# Mutating a nanobody against YtcD

The target was YtcD, a putative HTH-type transcriptional regulator from Bacillaceae.

Target sequence: MFHVKPTNFPVNRALDVIGGKWRPQVYCALENGPKRFSELEREIPEINRKVLTDQLRDLEQLGMVKRTEYPGKTLHVEYELTEAAMTLQPTMKSLCKWGTESCSDEQ

Starting nanobody, numbered sequentially along the chain: QVQLQESGGGLVQAGGSLRLSCAASGSIYSIEVMGWYRQAPGKQRELLASIYDDGDTRYADSVKDRFTISRDNAKNTVYLQINSLKPEDTAVYYCNSVIITRERPLEEYWGQGTQVTVSS

Predicted starting complex, target first:
């Protein structure tokens, strides 16, 4: 269950969770399993440290991302999609397909 | 609360070297990344080097042949060795880190900066 601001439009509720420039990219980077902060920063083009920090904190508060401490390694922290967040995967694939097929660069 | 303290800056002749240090102190639970930026007068702050919790390092193309980042995990201290210094390396050098504390989730922290001045 994701807690969003009230709205009458279900699509806008979803976009309040996953919309914007960076959240879809963080989501995509985590689709294949848990990642360290370093891996996410390297994988997401042009993201900076402050932005990634803010996005991970926001996504954790929304219940989309969880931090996982791994046994056997001191101070080893990874981030992963929650089970609830994984239910969005088919929707994200459809959005990616539409963006690829229906949009073109202005330049 | 977390504090980042830089040291090692100063005046150096072109071609010389300096070793900058940044010590993190406070109620630190986990340090995800530490690194160095610089800002010359009238220019944007520039990321120079990063070292991550897994030991991986990254460098800006402009400095990768001359700068080396390293870390002493026991002291929560990161070092930047800066070699073959040029007058255009003159700037304030800032330590930066992303840290988890017991009181706060993931947050970005900055040091106060240390001046590096390279004379010809």

All structures and binding outcomes here were computed, not measured.

## 1. E32M + E107T

The E32M + E107T variant was predicted to bind worse than the baseline, the starting nanobody. In CDR1, E32 had rested against target F37, while E107 in CDR3 only grazed target T53 and R57. The variant had no reliable docking, but losing negative charge beside an arginine-rich surface may have hurt.

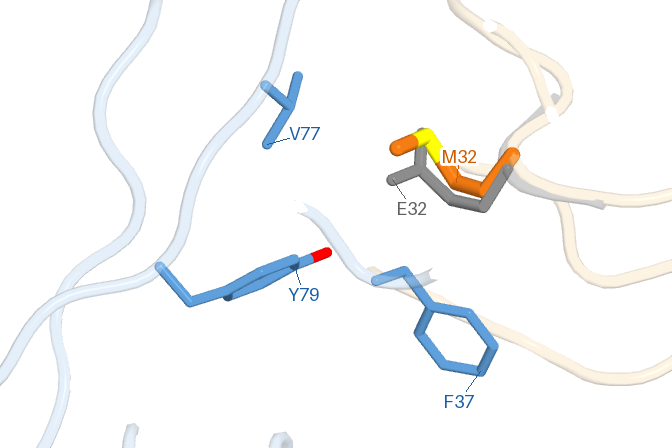
E32M overlaid on the baseline pose near target F37, V77 and Y79, with the old side chain gray, the new one orange and target residues blue. Only one of the repeated predictions is pictured each time, with dashes for its possible hydrogen bonds; the discussion ignores those that don't recur across predictions.

## 2. Y29F + Y52H

With Y29F + Y52H, predicted binding worsened. Binder Y29 had hydrogen-bonded to target E69, and Y52 in CDR2 had lain against target S38 and E41, hydrogen-bonding to the latter. Phenylalanine lacks the hydroxyl and histidine has less reach, so both bonds were plausibly at risk, although the model settled on no clear pose.

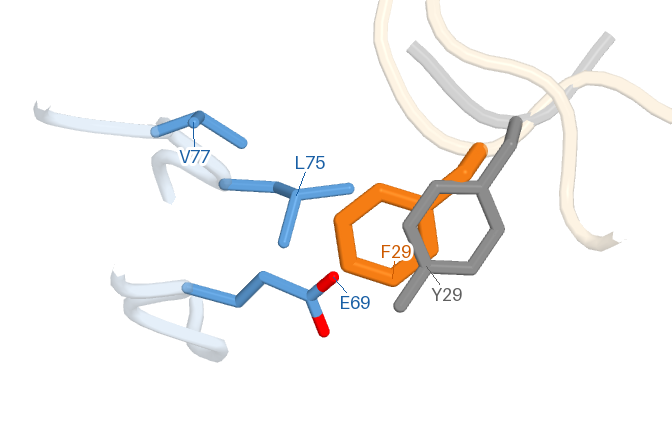
Y29F beside target E69, L75 and V77.

## 3. D53E + R58G

Predicted affinity was essentially unaltered by D53E + R58G, and the baseline stayed. In CDR2, D53 had formed a salt bridge with target R36, and R58 had leaned on target R42. Glutamate kept the negative charge and glycine removed a positive one from beside an arginine. Both seemed tolerable, though the variant's placement was uncertain.

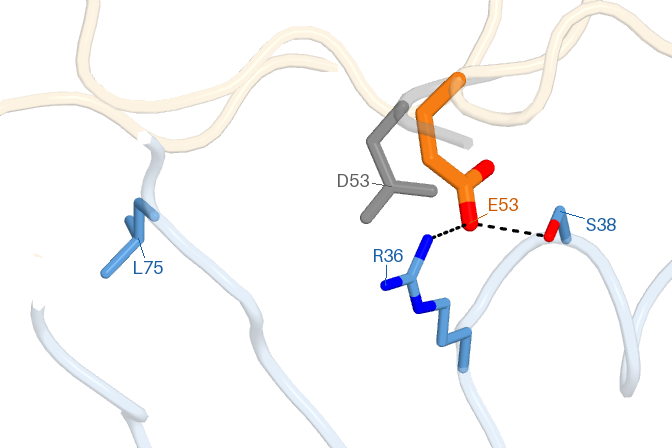
D53E with target R36, S38 and L75.

## 4. G35D + Y52S

After G35D + Y52S, the nanobody was expected to bind more loosely. Binder G35, at the end of CDR1, had only brushed target R49. Aspartate might have complemented that arginine, but serine gave up the Y52 ring that covered target S38 and E41. No dependable complex emerged to show which mattered.

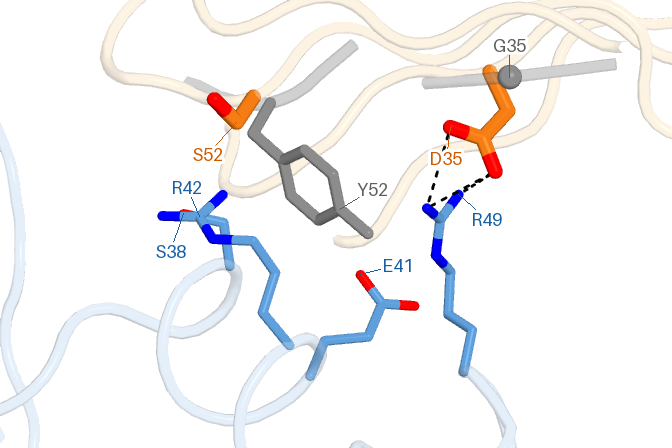
G35D + Y52S near target S38, E41, R42 and R49.

## 5. V33M + L106R

V33M + L106R came out weaker than the baseline in prediction. Binder V33 had sat against target F37 and R49, and L106 in CDR3 against F37, T53 and L56, with its backbone bonded to R57. The new pose was unresolved. I suspect arginine suited that largely nonpolar patch poorly, though the longer methionine could also have crowded F37.

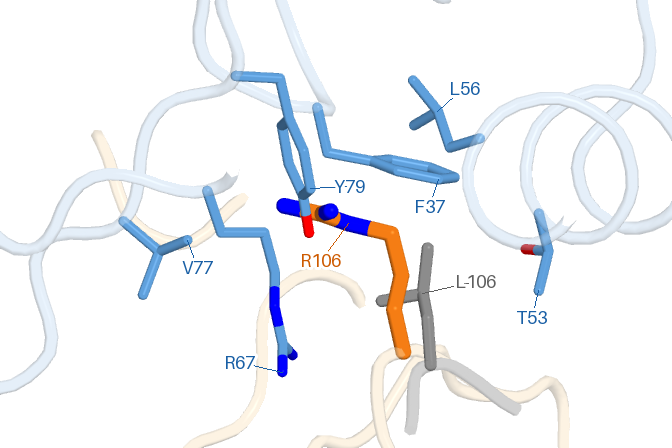
L106R overlaid on the baseline pose among target F37, T53, L56 and R67.

## 6. M34D + G35Y

The predicted effect of M34D + G35Y was weaker binding. Both binder positions had been marginal neighbours of target R49, and the variant could not be placed with confidence, so contacts explained little. This methionine normally points into a nanobody's core, where an aspartate could destabilize the fold.

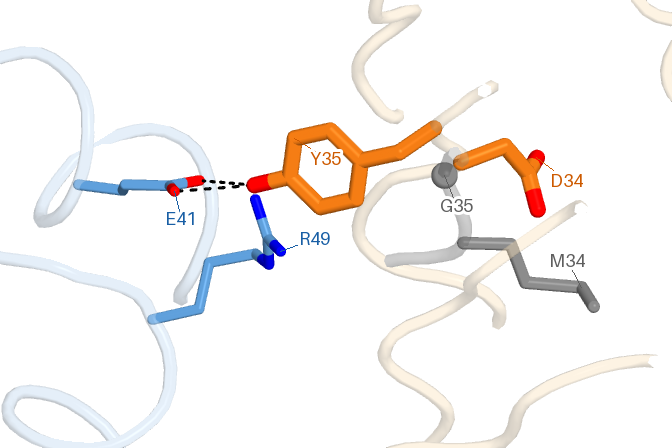
M34D + G35Y near target E41 and R49.

## 7. Y52I + L106Y

Against YtcD, Y52I + L106Y was modelled as performing worse than the baseline. Isoleucine could not reproduce the hydrogen bond from binder Y52 to target E41, and tyrosine brought a larger, polar-tipped ring to the leucine's site on target F37, T53 and L56. With the docking ambiguous, either could have been responsible.

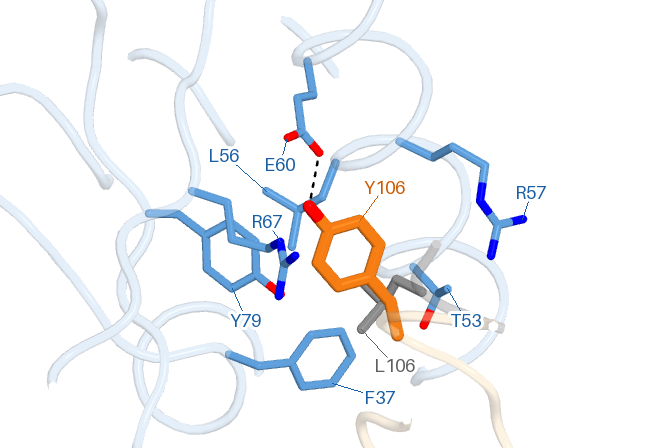
L106Y among target F37, T53, L56 and R57.

## 8. Y52R + R58D

For Y52R + R58D, the computed verdict was worsened binding. On paper, binder R52 could have paired with target E41, and D58 with R42, but no trustworthy pose supported either pairing. As in the earlier replacements of Y52, the loss of its ring and hydroxyl was a plausible cost.

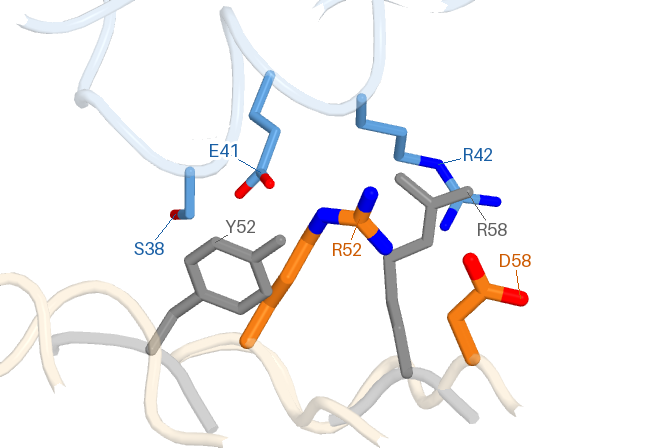
Y52R + R58D facing target S38, E41 and R42.

## 9. I100F + E108D

I100F + E108D compromised the predicted affinity. In CDR3, I100 had rested on target R67 and E108 on target K50. Phenylalanine needs more room than isoleucine, and aspartate reaches less far than glutamate. Either might have spoiled the fit, but the modelled complex was too uncertain to say.

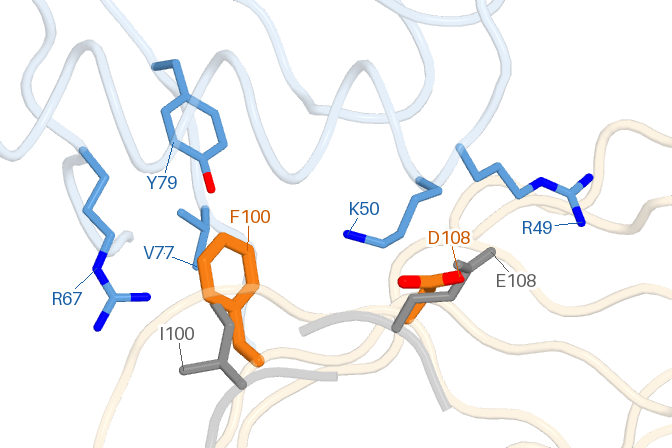
I100F + E108D near target K50, R67 and V77.

## 10. Y29K + E32L

With Y29K + E32L, the nanobody was predicted to hold the target less tightly. Lysine might have replaced the tyrosine's bond to target E69, and leucine might have suited target F37, yet no convincing arrangement appeared. Together they made CDR1 more positive, perhaps a liability against this basic surface.

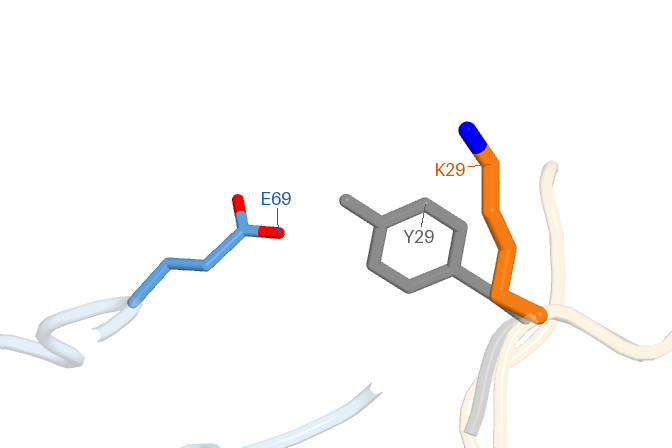
Y29K overlaid on the baseline pose beside target E69.

## 11. D56K + N96W

Compared with the baseline, D56K + N96W was predicted to be weaker. D56 in CDR2 had formed a salt bridge with target R42, and N96 in CDR3 had hydrogen-bonded to target R49. The variant's orientation remained in doubt, but lysine would be expected to repel R42, and tryptophan lacks asparagine's hydrogen-bond acceptor.

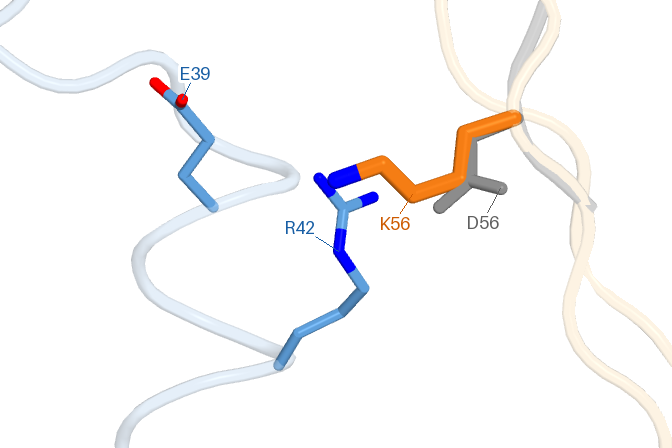
D56K overlaid on the baseline pose near target E39 and R42.

## 12. S30D + S50T

The expected consequence of S30D + S50T was weaker binding. S30 in CDR1 had skimmed target L75 and V77, and S50 in CDR2 had hydrogen-bonded to target R49. No firm pose was found. A carboxylate may have been unwelcome beside those aliphatic residues, or threonine's methyl may have displaced the hydroxyl.

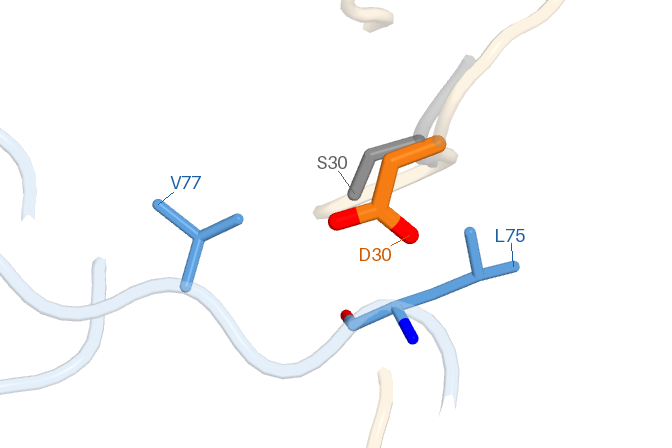
S30D overlaid on the baseline pose beside target L75 and V77.

## 13. D53Y + R102A

The D53Y + R102A variant was predicted to outperform the baseline, and replaced it. Binder Y53 gave up the salt bridge to target R36, instead lying against R36 and S38 and hydrogen-bonding to E39. Binder E32 took over the pairing with R36, and S30 bonded to the backbone of target L75. Meanwhile binder Y29 lost its bond to E69, V33 left F37, and L106 left L56.

Position 102 in CDR3 made no persistent contact as either residue. Removing its positive charge may have helped, but the two mutations were not tested separately.

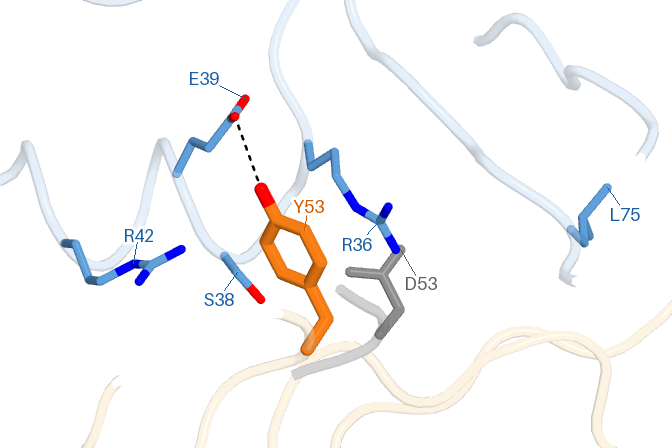
D53Y among target R36, S38, E39 and R42.

## 14. S30Y + P105H

With S30Y + P105H, predicted binding improved, giving a new baseline. Where binder S30 had bonded to the backbone of target L75, tyrosine spread across L75, H76 and V77 and bonded to the backbone of V77. A ring with a hydroxyl seemed well suited to this mix of nonpolar side chains and exposed main chain.

In CDR3, P105 had by then been lying on target R67 and bonding to it through the backbone. H105 made no lasting contact, but binder R104 took up the backbone bond and added a salt bridge to target E69. Removing proline may have let the loop rearrange, so either mutation could have contributed.

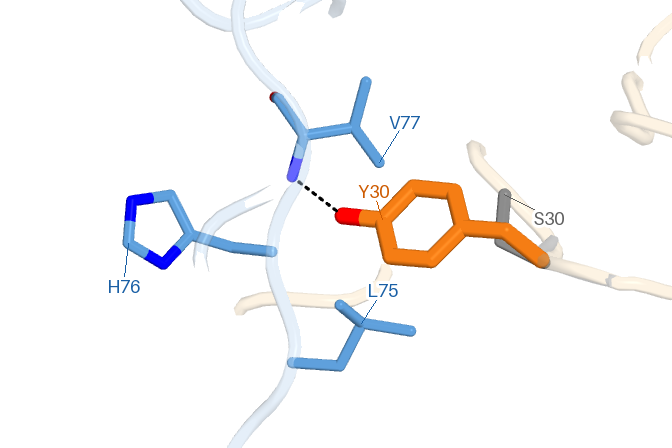
S30Y against target L75, H76 and V77, with the previous binder overlaid on the new pose.

## 15. G35Q + L106E

Predicted affinity was severely compromised by G35Q + L106E, and the pose became unreliable. Binder L106 had been covering target T53 and L56, with its backbone bonded to R57, and burying a carboxylate there would probably be costly. Glutamine also added bulk at binder position 35, near target R49, where every replacement of glycine had been part of a poorer variant.

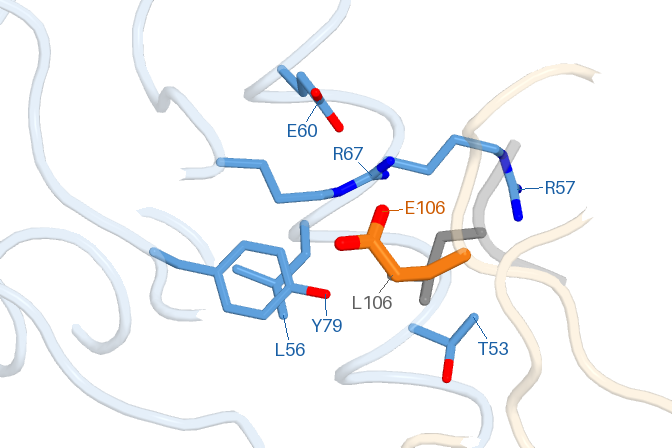
L106E overlaid on the baseline pose near target T53, L56, R57 and E60.

## 16. D56L + L106Y

After D56L + L106Y, the nanobody was predicted to bind more loosely. Binder L56 still touched target R42 but could not form the salt bridge. Y106 left target T53, L56 and R57 for F37, V77 and Y79, bonding to the backbone of V77. Binder E32 also settled against target S38, and R104 against E69. The new packing apparently did not repay the lost charge pair and helix contacts.

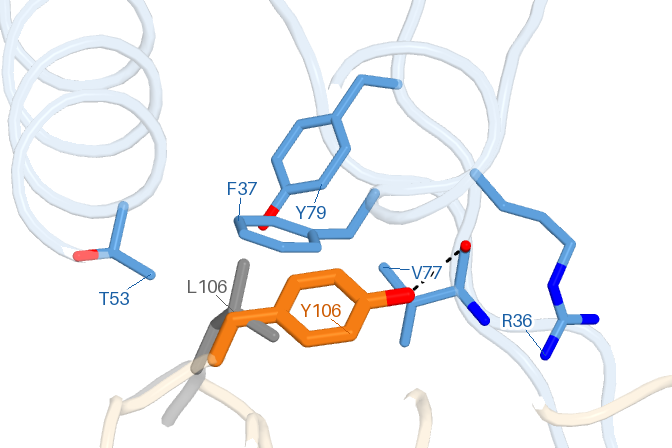
L106Y near target F37, T53, V77 and Y79, with the previous binder overlaid on the new pose.

## 17. Y53D + R58D

Y53D + R58D was far stronger than the baseline in prediction, and was carried forward. By then binder Y53 was only grazing target T74 and L75, and reverting to aspartate restored the salt bridge to R36. Binder R58 had paired with target E41, but at the price of lying against the like-charged R42, whereas D58 formed a salt bridge with R42. Binder V33 also regained target F37, and Y52 gained a hydrogen bond to R49.

Matching acids to arginines was the likely explanation, though neither mutation could claim it alone. R58D had fared worse in variant 8, in a different background and without Y52.

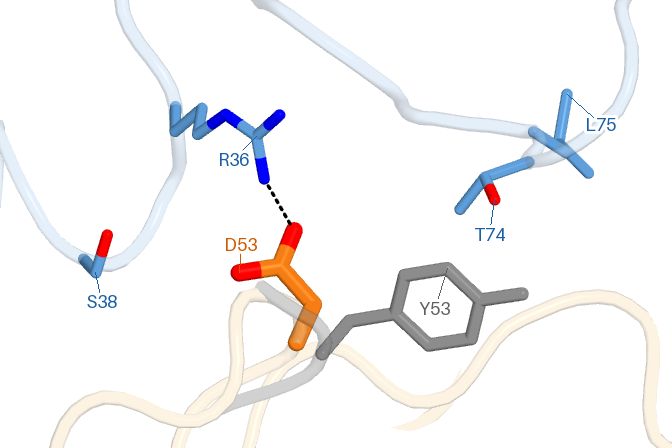
Y53D with target R36, S38, T74 and L75.

## 18. E32Y + V98M

The predicted effect of E32Y + V98M was much weaker binding. Binder E32 had rested on target F37 and hydrogen-bonded to Y79, while V98 in CDR3 sat against F37 and R49. The model no longer found a credible pose. Larger side chains may have overfilled the space around F37, and another binder acid was lost.

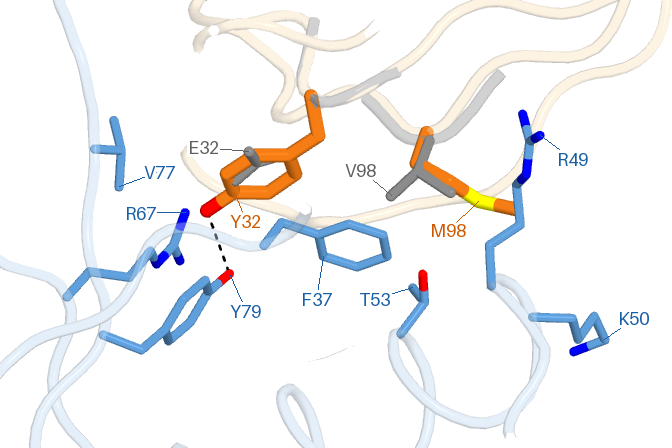
E32Y + V98M around target F37, R49 and Y79.

## 19. S50N + R104N

Against the target, S50N + R104N was computed to perform worse than the baseline. Binder N50 kept a hydrogen bond to target R49, but binder Y52 lost its own. N104 kept the backbone bond to target R67 and added a side-chain bond to it, while forfeiting the salt bridge to E69. Neutral hydrogen bonding seemingly did not compensate for these losses.

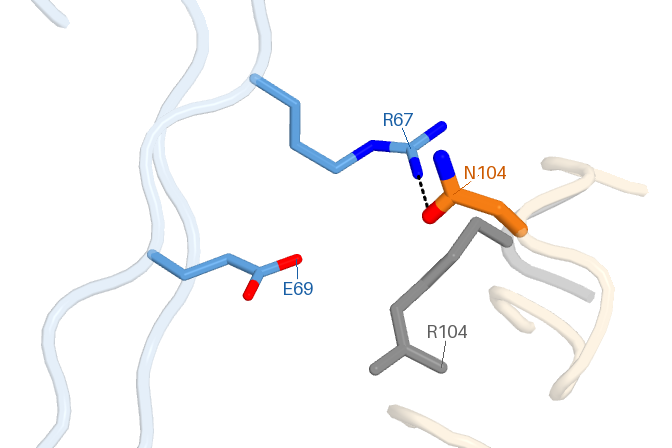
R104N beside target R67 and E69.

## The final design and what the target favors

The best design was variant 17, which differed from the start by S30Y + R58D + R102A + P105H. It had a confidently modelled interface and was predicted to bind far better than the starting nanobody.

Final sequence: QVQLQESGGGLVQAGGSLRLSCAASGSIYYIEVMGWYRQAPGKQRELLASIYDDGDTDYADSVKDRFTISRDNAKNTVYLQINSLKPEDTAVYYCNSVIITAERHLEEYWGQGTQVTVSS

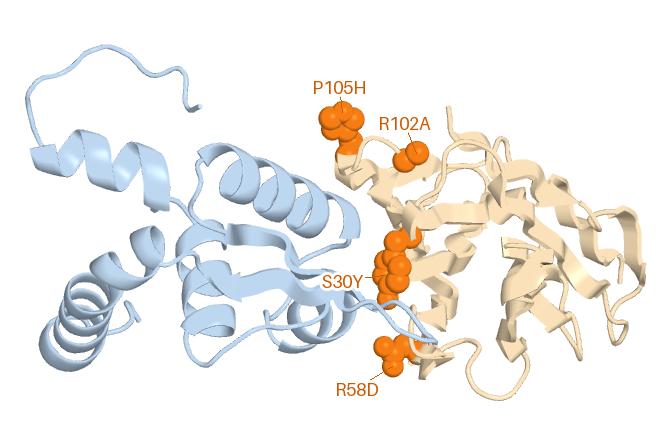
The final complex, with the target pale blue, the binder pale orange and side chains that differ from the start as orange spheres.

The predictions favored acids facing the target's arginines: binder D53 for R36, D56 and D58 for R42, and E107 for R57, with E108 lying against K50. Positive charge had a place at binder R104, which paired with target E69 while its backbone held R67.

They also favored tyrosines where packing and hydrogen bonding were both available. Binder Y29 bonded to target E69, Y30 covered L75, H76 and V77, and Y52 lay along S38, E41 and R42 while bonding to E41 and R49.

Elsewhere, modest side chains seemed to fit best. Binder V33 and V98 sat on target F37 and R49, I100 on R67 and V77, and L106 on T53 and L56. Binder S50 supplied a small hydroxyl for R49, and E32 rested on F37 while bonding to Y79.

Because mutations always came in pairs, the cautions remained inferences. The predictions argued against replacing binder Y52, removing the acids at 32 and 56, enlarging G35 or the valines beside target F37, and putting a charge or a large ring at binder position 106.